Side-chain swaps in an antibody Fv against an N-acetyltransferase domain-containing protein

The target is an N-acetyltransferase domain-containing protein from Nocardiaceae.

Target sequence: MSTEVRLNTALERFEIHVDGAIAGYAEYQDTQSERAFVHTEIYPSYEGQGYGRDLLEAALNSTAADKLGALPMCPMVHHFIQTRPEYLVMVPHWARDSLNLPQ

Starting Fv, with heavy (H:) and light (L:) chains each numbered sequentially: VH: EVQLVESGGALVQPGRSLRLSCAASGFTISNNVMHWVRQAPGKGLEWVSGILASLGVTGYADSVKGRFTISRDNAKNSLYLQVNSLRAEDTALYYCVKGFFRRKLDDDTEEDQEYWGQGTLVTVSS VL: DIVMTQFPLSLPVTPGEPASISCRSSQSLETLNGNNKLDWYLQKPGQSPQLLIYLASNRASGVPDRFSGSGSGTDFTLKISRVEAEDVGVYYCMQSAGPTTFGQGTRLEIK

Computed backbone of the complex, before any changes:
């Protein structure tokens, strides 16, 4: 089994591919200093197999490498970040109350 | 040419409300984080509030939280600050501020810049 | 909140000489991605503030190369290699690593 997360800049999304087939994606919109994750989906046949975690780890790590913060606007990324302090630090403090995240 | 024109500042009594406006031109506010920053007469700068205009994510300084509301109208390319329950310490010149992209760009597109308006004066006096 | 302390508060300089302004934060301004979220502003008399330096060391567009920023963590410095008359005004540091706060300002004057 082969998994790969790719950045698709033309579609403004990260994609997870399993054995060459797209299994899900995380769409984003970039601002001046942050990447806003606005929609995340794992296709039904791939659910429950850890692909969401793999996708979001790669997406957030790539975002940090691009020197951007993160805005978790969709439920999957919000929950992911809320439970992982190493990624919560990427969320700008000015936005945390609005996003219902700890200071 | 980027321009930010604030309006709505006035002399008012404590406890009253005002709506500050910022008309933006030369760029689209929906692509930006916009801010309000104030400066009391003869004093330094204080950040008041910010908004990511496309998605409506907002933030407020503790000193104004619960009393001030930032908003925008992307179709009118305008930023607003509703300022309620005004106090003497809210007396200040209120600036509208456009943020800018802070990461390096690869090509020779025009470089983005931060812009400030001229400010609108709010005076709260009994 | 992160407290920003500037020094000196008043800086008289002779034109053509260097100037140095310091800014200290109560907490580290360095983020996970290695950026220091510290900006420098100049407010010339009667004008709105203008951004000089962002992320500790990057000059904003149109800012002369006699301005430079340095530092990391909690200690930051703005340097002007040769002060000119148009550099008069109040300089502010600003942090955005937490809820945004400004230093109290440094007034630069020609003596």

All structures here are models, and every effect on binding is a computed estimate that no experiment has checked.

Round 1 applies H:G50→Y/L:A97→Q to the starting Fv, the initial working design. H:G50, in CDR-H2, grazes target W94, and L:A97, in CDR-L3, forms a backbone hydrogen bond with target H93. The predicted effect is strongly negative, and the pair is discarded. No reliable binding pose emerges. A tyrosine ring may crowd W94 where glycine leaves room, though the glutamine could also contribute.

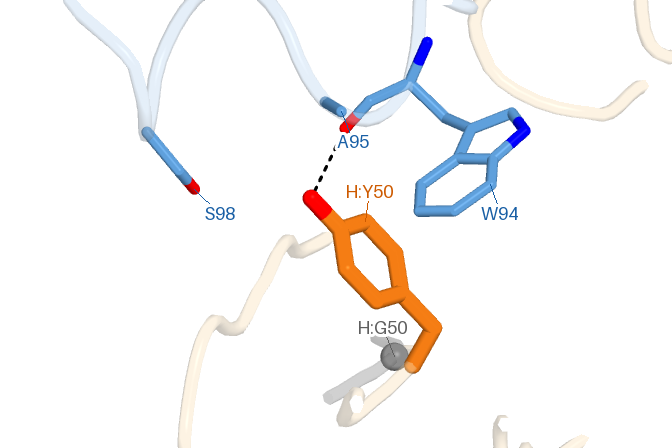
H:G50→Y beside target W94, A95 and S98, with the old side chain in gray, the new one in orange and target residues in blue. Here and below, any dashes link polar atoms that lie close in one sampled model; the discussion ignores those that don't recur across predictions.

Round 2 makes two CDR-H2 swaps, H:L55→T/H:V57→E. The leucine rests against target V38 and M73, and the valine sits among target M73, W94, A95 and L99. Here the predicted effect is negative by a wide margin, so neither is kept. The model cannot place the variant with confidence. Both swaps bring polar groups to a hydrophobic patch, and burying a glutamate without a partner charge is probably especially costly.

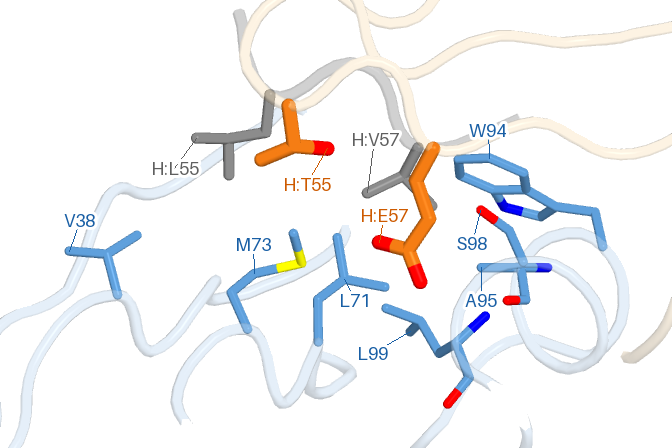
H:L55→T/H:V57→E, overlaid on the earlier pose, with target V38, M73, W94, A95 and L99.

Round 3 turns to CDR-H3 with H:G99→R/H:F100→L. The glycine's backbone hydrogen-bonds to target Q32, while the phenylalanine has no consistent target contact. The predicted effect is negative, and the working design stands. The pose becomes uncertain. A long arginine might disturb the approach to Q32, or the loop might need the phenylalanine for its shape.

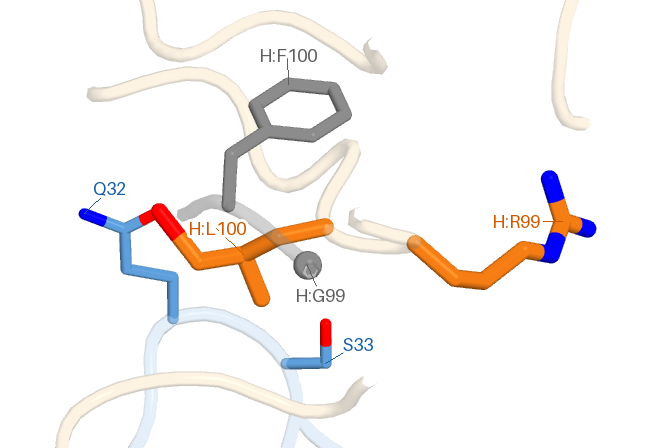
H:G99→R/H:F100→L near target Q32 and S33.

Round 4 tests H:G59→I alone, at a CDR-H2 glycine that just brushes target W94. The swap has a strongly negative predicted effect and is dropped. With no dependable pose to inspect, the likeliest explanation is that the branched side chain takes space the tryptophan needs.

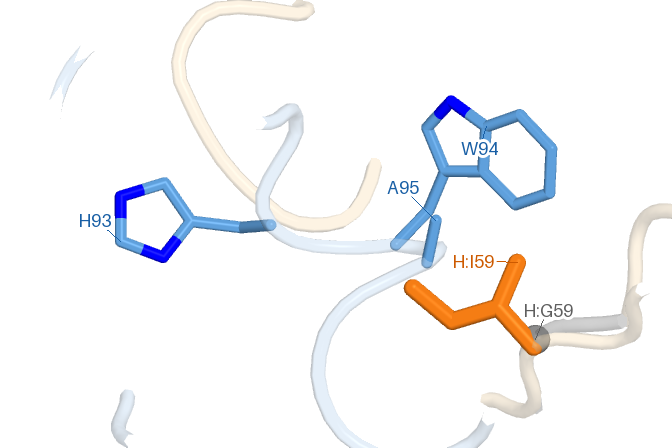
H:G59→I, overlaid on the earlier pose, beside target H93, W94 and A95.

Round 5 combines L:N58→D/L:A97→Y. L:N58, in CDR-L2, makes no lasting contact with the target, and L:A97 has its backbone bond to target H93. The predicted effect is positive, and both swaps enter the working design. L:D58 forms a salt bridge with target K67, while L:Y97 lightly touches target V89 and H93. Elsewhere, H:N32 meets target Q32 and H:R102 hydrogen-bonds to target S33, although H:R103 comes near the like charge of target R35. The new charge pair is a plausible source of the gain, but neither swap is tested alone.

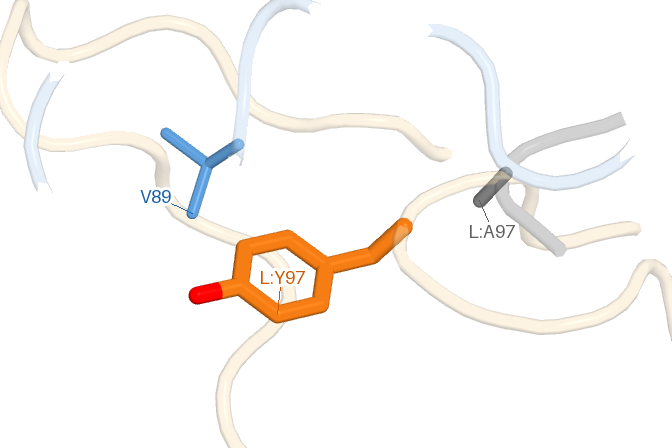
L:A97→Y next to target V89.

Round 6 introduces H:R102→G/L:G98→S. H:R102, in CDR-H3, shares a main-chain hydrogen bond with target Q32, and both lies against and hydrogen-bonds to target S33. L:G98 skims target H93. The pair is rejected, as its predicted effect is sharply negative. No convincing pose remains. Glycine removes the arginine's side-chain contacts and may loosen the loop, while serine may crowd H93.

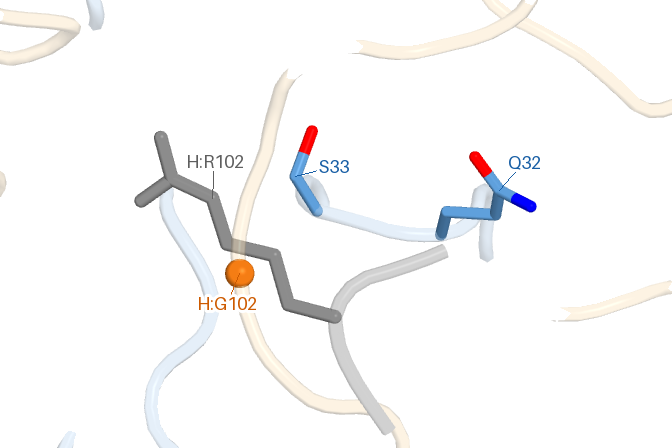
H:R102→G beside target Q32 and S33.

Round 7 tries H:L52→R/H:F101→K. Both original side chains lean on target T31, and the phenylalanine also covers target Q32. A large negative effect is predicted, leaving the working design unchanged. The variant finds no settled position on the target. Two flexible, positively charged side chains probably make poor substitutes for the nonpolar surfaces that fit against this loop.

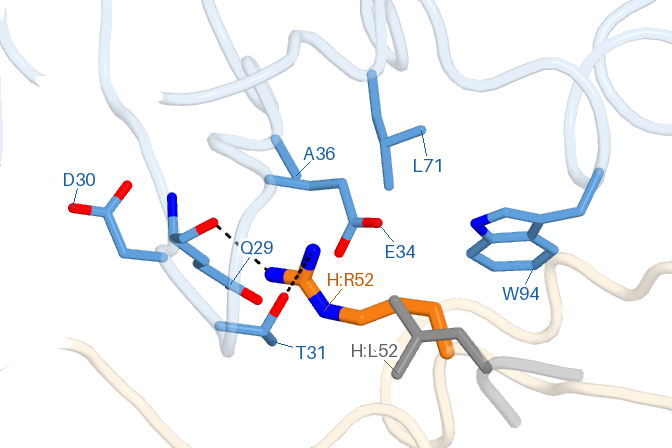
H:L52→R with target residues including D30, T31, E34 and W94.

Round 8 makes the swap H:G59→A, adding just a methyl group to the glycine at the edge of target W94. The predicted effect is again strongly negative, and glycine stays. The complex cannot be modeled reliably. That so small an addition matters suggests either very little clearance or a backbone conformation that only glycine adopts easily.

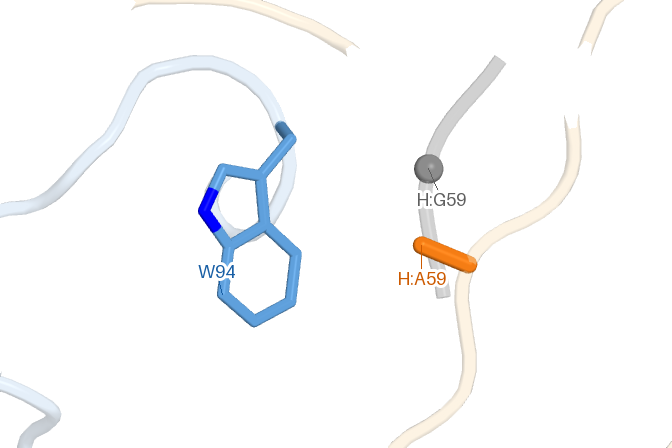
H:G59→A beside target W94.

Round 9 pairs H:G59→L/L:P99→L. The glycine borders target W94, and the CDR-L3 proline presses against target H93. This variant is set aside with a heavily negative predicted effect. Its pose is unresolved. The other swaps at H:G59 suggest that leucine there could account for the loss, so the proline's own importance remains unclear.

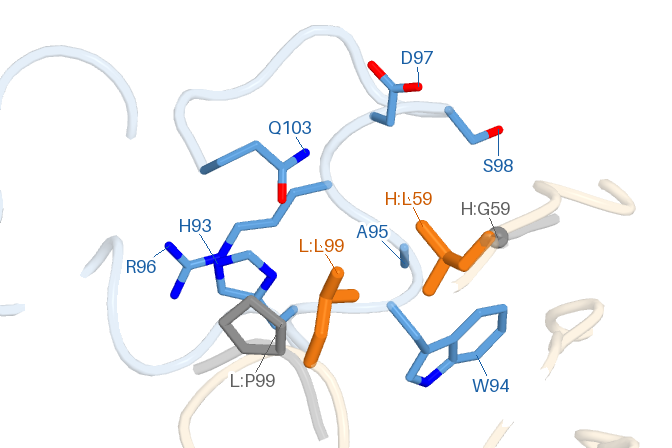
H:G59→L/L:P99→L, overlaid on the earlier pose, with target residues including H93, W94 and D97.

Round 10 examines L:N33→V in CDR-L1, where the asparagine lies against target A64. The predicted effect is negative, and the swap is not retained. Valine still touches A64, and the heavy chain even adds contacts, H:V33 with target T31 and H:V57 with target L99. These contacts do not explain the decline. Asparagine may simply suit the loop's shape or solvent exposure better.

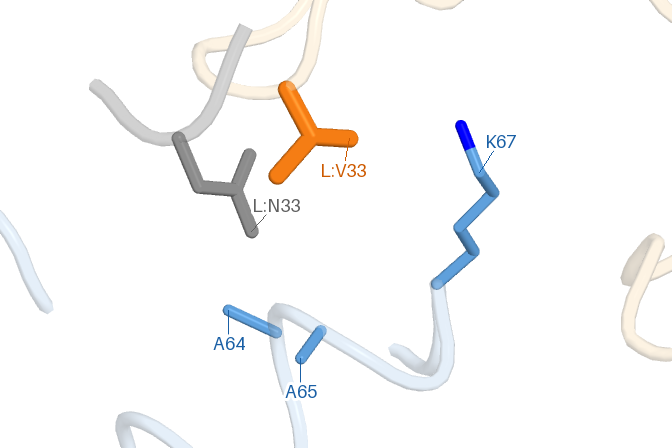
L:N33→V near target A64, A65 and K67.

Round 11 repeats H:G59→I, now on the working design from round 5, where the glycine still grazes target W94. As before, the predicted effect is strongly negative and the swap is discarded. No trustworthy pose appears, so the light-chain changes seem to do nothing to relieve the constraint at this position.

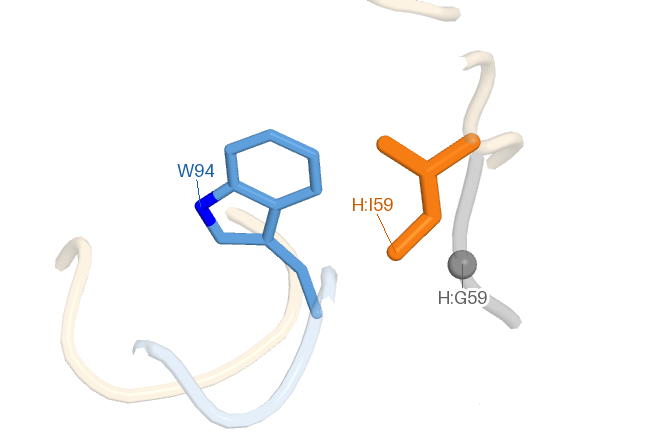
H:G59→I next to target W94.

Round 12 applies H:G99→R/H:F101→D, replacing the glycine whose backbone bonds to target Q32 and the phenylalanine that covers target T31 and Q32. The predicted effect comes out negative, and the pair is dropped. H:R99 only brushes Q32. H:D101 touches Q32 and hydrogen-bonds to target S33 and its backbone, while H:R103 contacts Q32 and bonds to the T31 backbone. However, the hydrogen bonds from H:G99, H:V33 and H:R102 to this target loop disappear. The new polar network apparently does not make up for the old one and the lost aromatic ring.

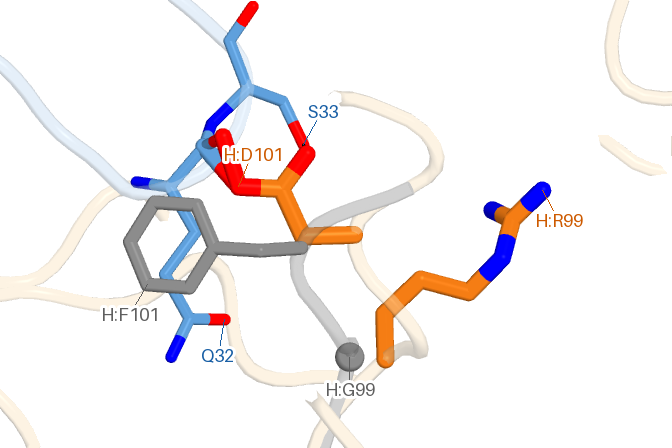
H:G99→R/H:F101→D with target Q32 and S33, the earlier binder overlaid on the new pose.

Round 13 tests L:N33→D/L:G98→R. The asparagine adjoins target A64, and the glycine makes glancing contact with target H93. With a strongly negative predicted effect, the variant goes no further. The model offers no firm pose. Aspartate puts a charge against a nonpolar alanine, and arginine adds bulk near H93; either could be responsible.

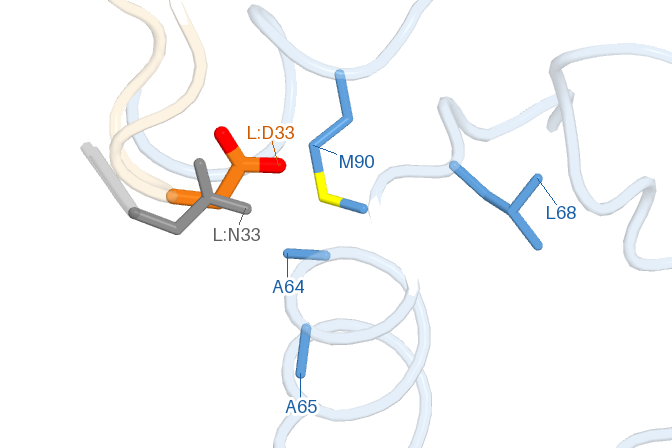
L:N33→D, overlaid on the earlier pose, near target A64, A65, L68 and M90.

Round 14 makes the swaps H:K98→R/H:G99→N. The lysine just reaches target Q32, to which the glycine's backbone is hydrogen-bonded. The predicted effect is roughly neutral, and the working design is kept as it is. H:R98 has no stable target contact, but H:N99 and H:R102 lie against Q32, and H:F101 reaches target W94. In exchange, H:N32, H:V33 and H:G99 give up their hydrogen bonds to Q32. Gains and losses seem to cancel, and position H:99 evidently can hold a side chain in this combination.

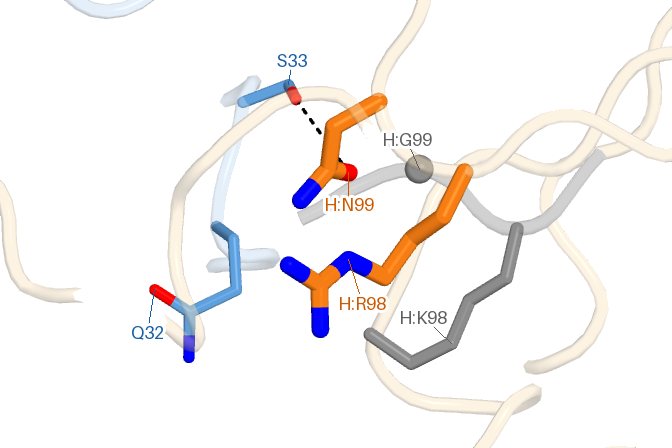
H:K98→R/H:G99→N near target Q32 and S33.

Round 15 tries H:V57→I, lengthening by one carbon a side chain that now touches target M73, W94 and A95. The predicted effect is strongly positive, and the swap joins the working design. Isoleucine keeps those neighbors and also reaches target L71 and L99. In the light chain, L:L32 trades target E86 for A64 and Y87, and L:N35 hydrogen-bonds to the A64 backbone. The extra carbon probably fills the hydrophobic pocket more completely while preserving valine's branched shape, a reading consistent with the loss when glutamate occupies this position in round 2.

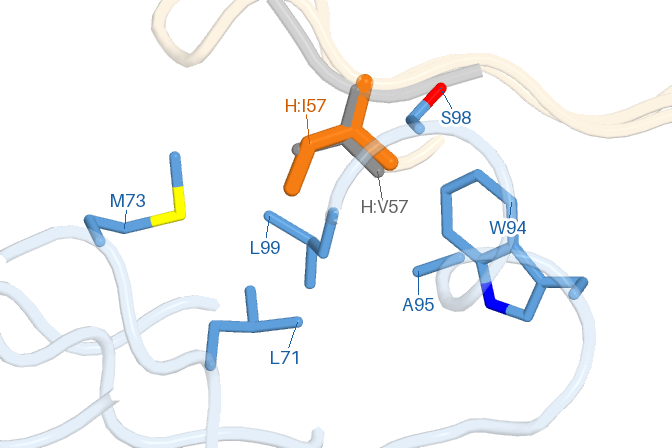
H:V57→I among target L71, M73, W94, A95, S98 and L99.

Round 16 combines H:I29→L/H:G56→N. H:I29, in CDR-H1, has no regular contact with the target, and H:G56, in CDR-H2, only grazes target S98. The predicted effect is positive, and both are carried forward. The leucine likewise stays clear of the target, and the asparagine is no more engaged with S98 than the glycine. Direct contacts leave the gain unexplained, though a subtle change in loop conformation is possible.

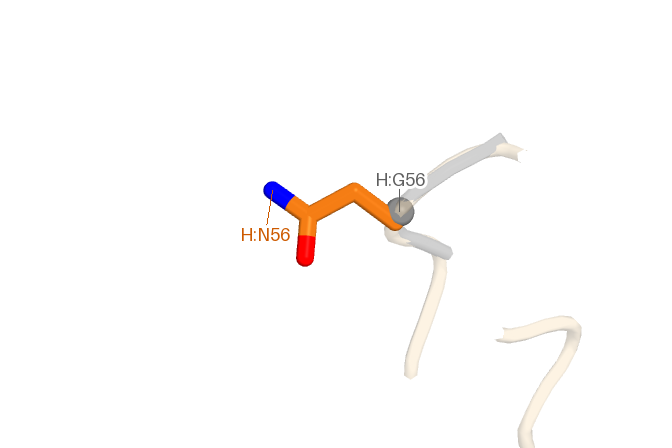
H:G56→N, with no target residue close enough to be drawn.

The best design overall carries H:I29→L/H:G56→N/H:V57→I/L:N58→D/L:A97→Y. Its interface is modeled with confidence, and its predicted binding is far better than that of the starting Fv.

Final sequence: VH: EVQLVESGGALVQPGRSLRLSCAASGFTLSNNVMHWVRQAPGKGLEWVSGILASLNITGYADSVKGRFTISRDNAKNSLYLQVNSLRAEDTALYYCVKGFFRRKLDDDTEEDQEYWGQGTLVTVSS VL: DIVMTQFPLSLPVTPGEPASISCRSSQSLETLNGNNKLDWYLQKPGQSPQLLIYLASDRASGVPDRFSGSGSGTDFTLKISRVEAEDVGVYYCMQSYGPTTFGQGTRLEIK

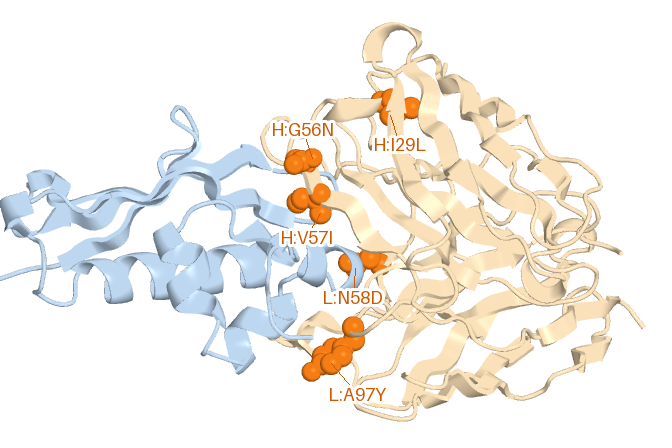
The whole final complex, with the target in pale blue, the binder in pale orange and side chains that differ from the start as orange spheres.

Against this target, the predictions favor a close hydrophobic fit around target L71, M73, W94, A95 and L99. Isoleucine at H:57 gives the clearest single gain, with H:L55 against M73 and H:V33, H:H35 and H:W47 around W94. Beside that tryptophan, they favor glycine at H:59. At the target's T31–Q32 loop, the preferred arrangement combines nonpolar cover from H:L52 and H:F101 with hydrogen bonds from H:N32 and the backbones of H:V33 and H:G99.

The light chain's modeled role is to cover the neighboring helices, with L:L32 on target A64, Y87 and M90, L:N33 on A64 and A65, L:Y97 on V89 and L:P99 on H93. Charges are favored where they have partners, as with L:D58 and target K67, or H:K65 and target D97. The predictions argue against any of the side chains tried at H:59 and against valine at L:33. Less certainly, because those swaps come in pairs, they also disfavor charged or polar replacements for the hydrophobic contacts, replacing H:G50 or L:G98, and removing the side chain of H:R102, which in the final model bonds to the backbone of target K67.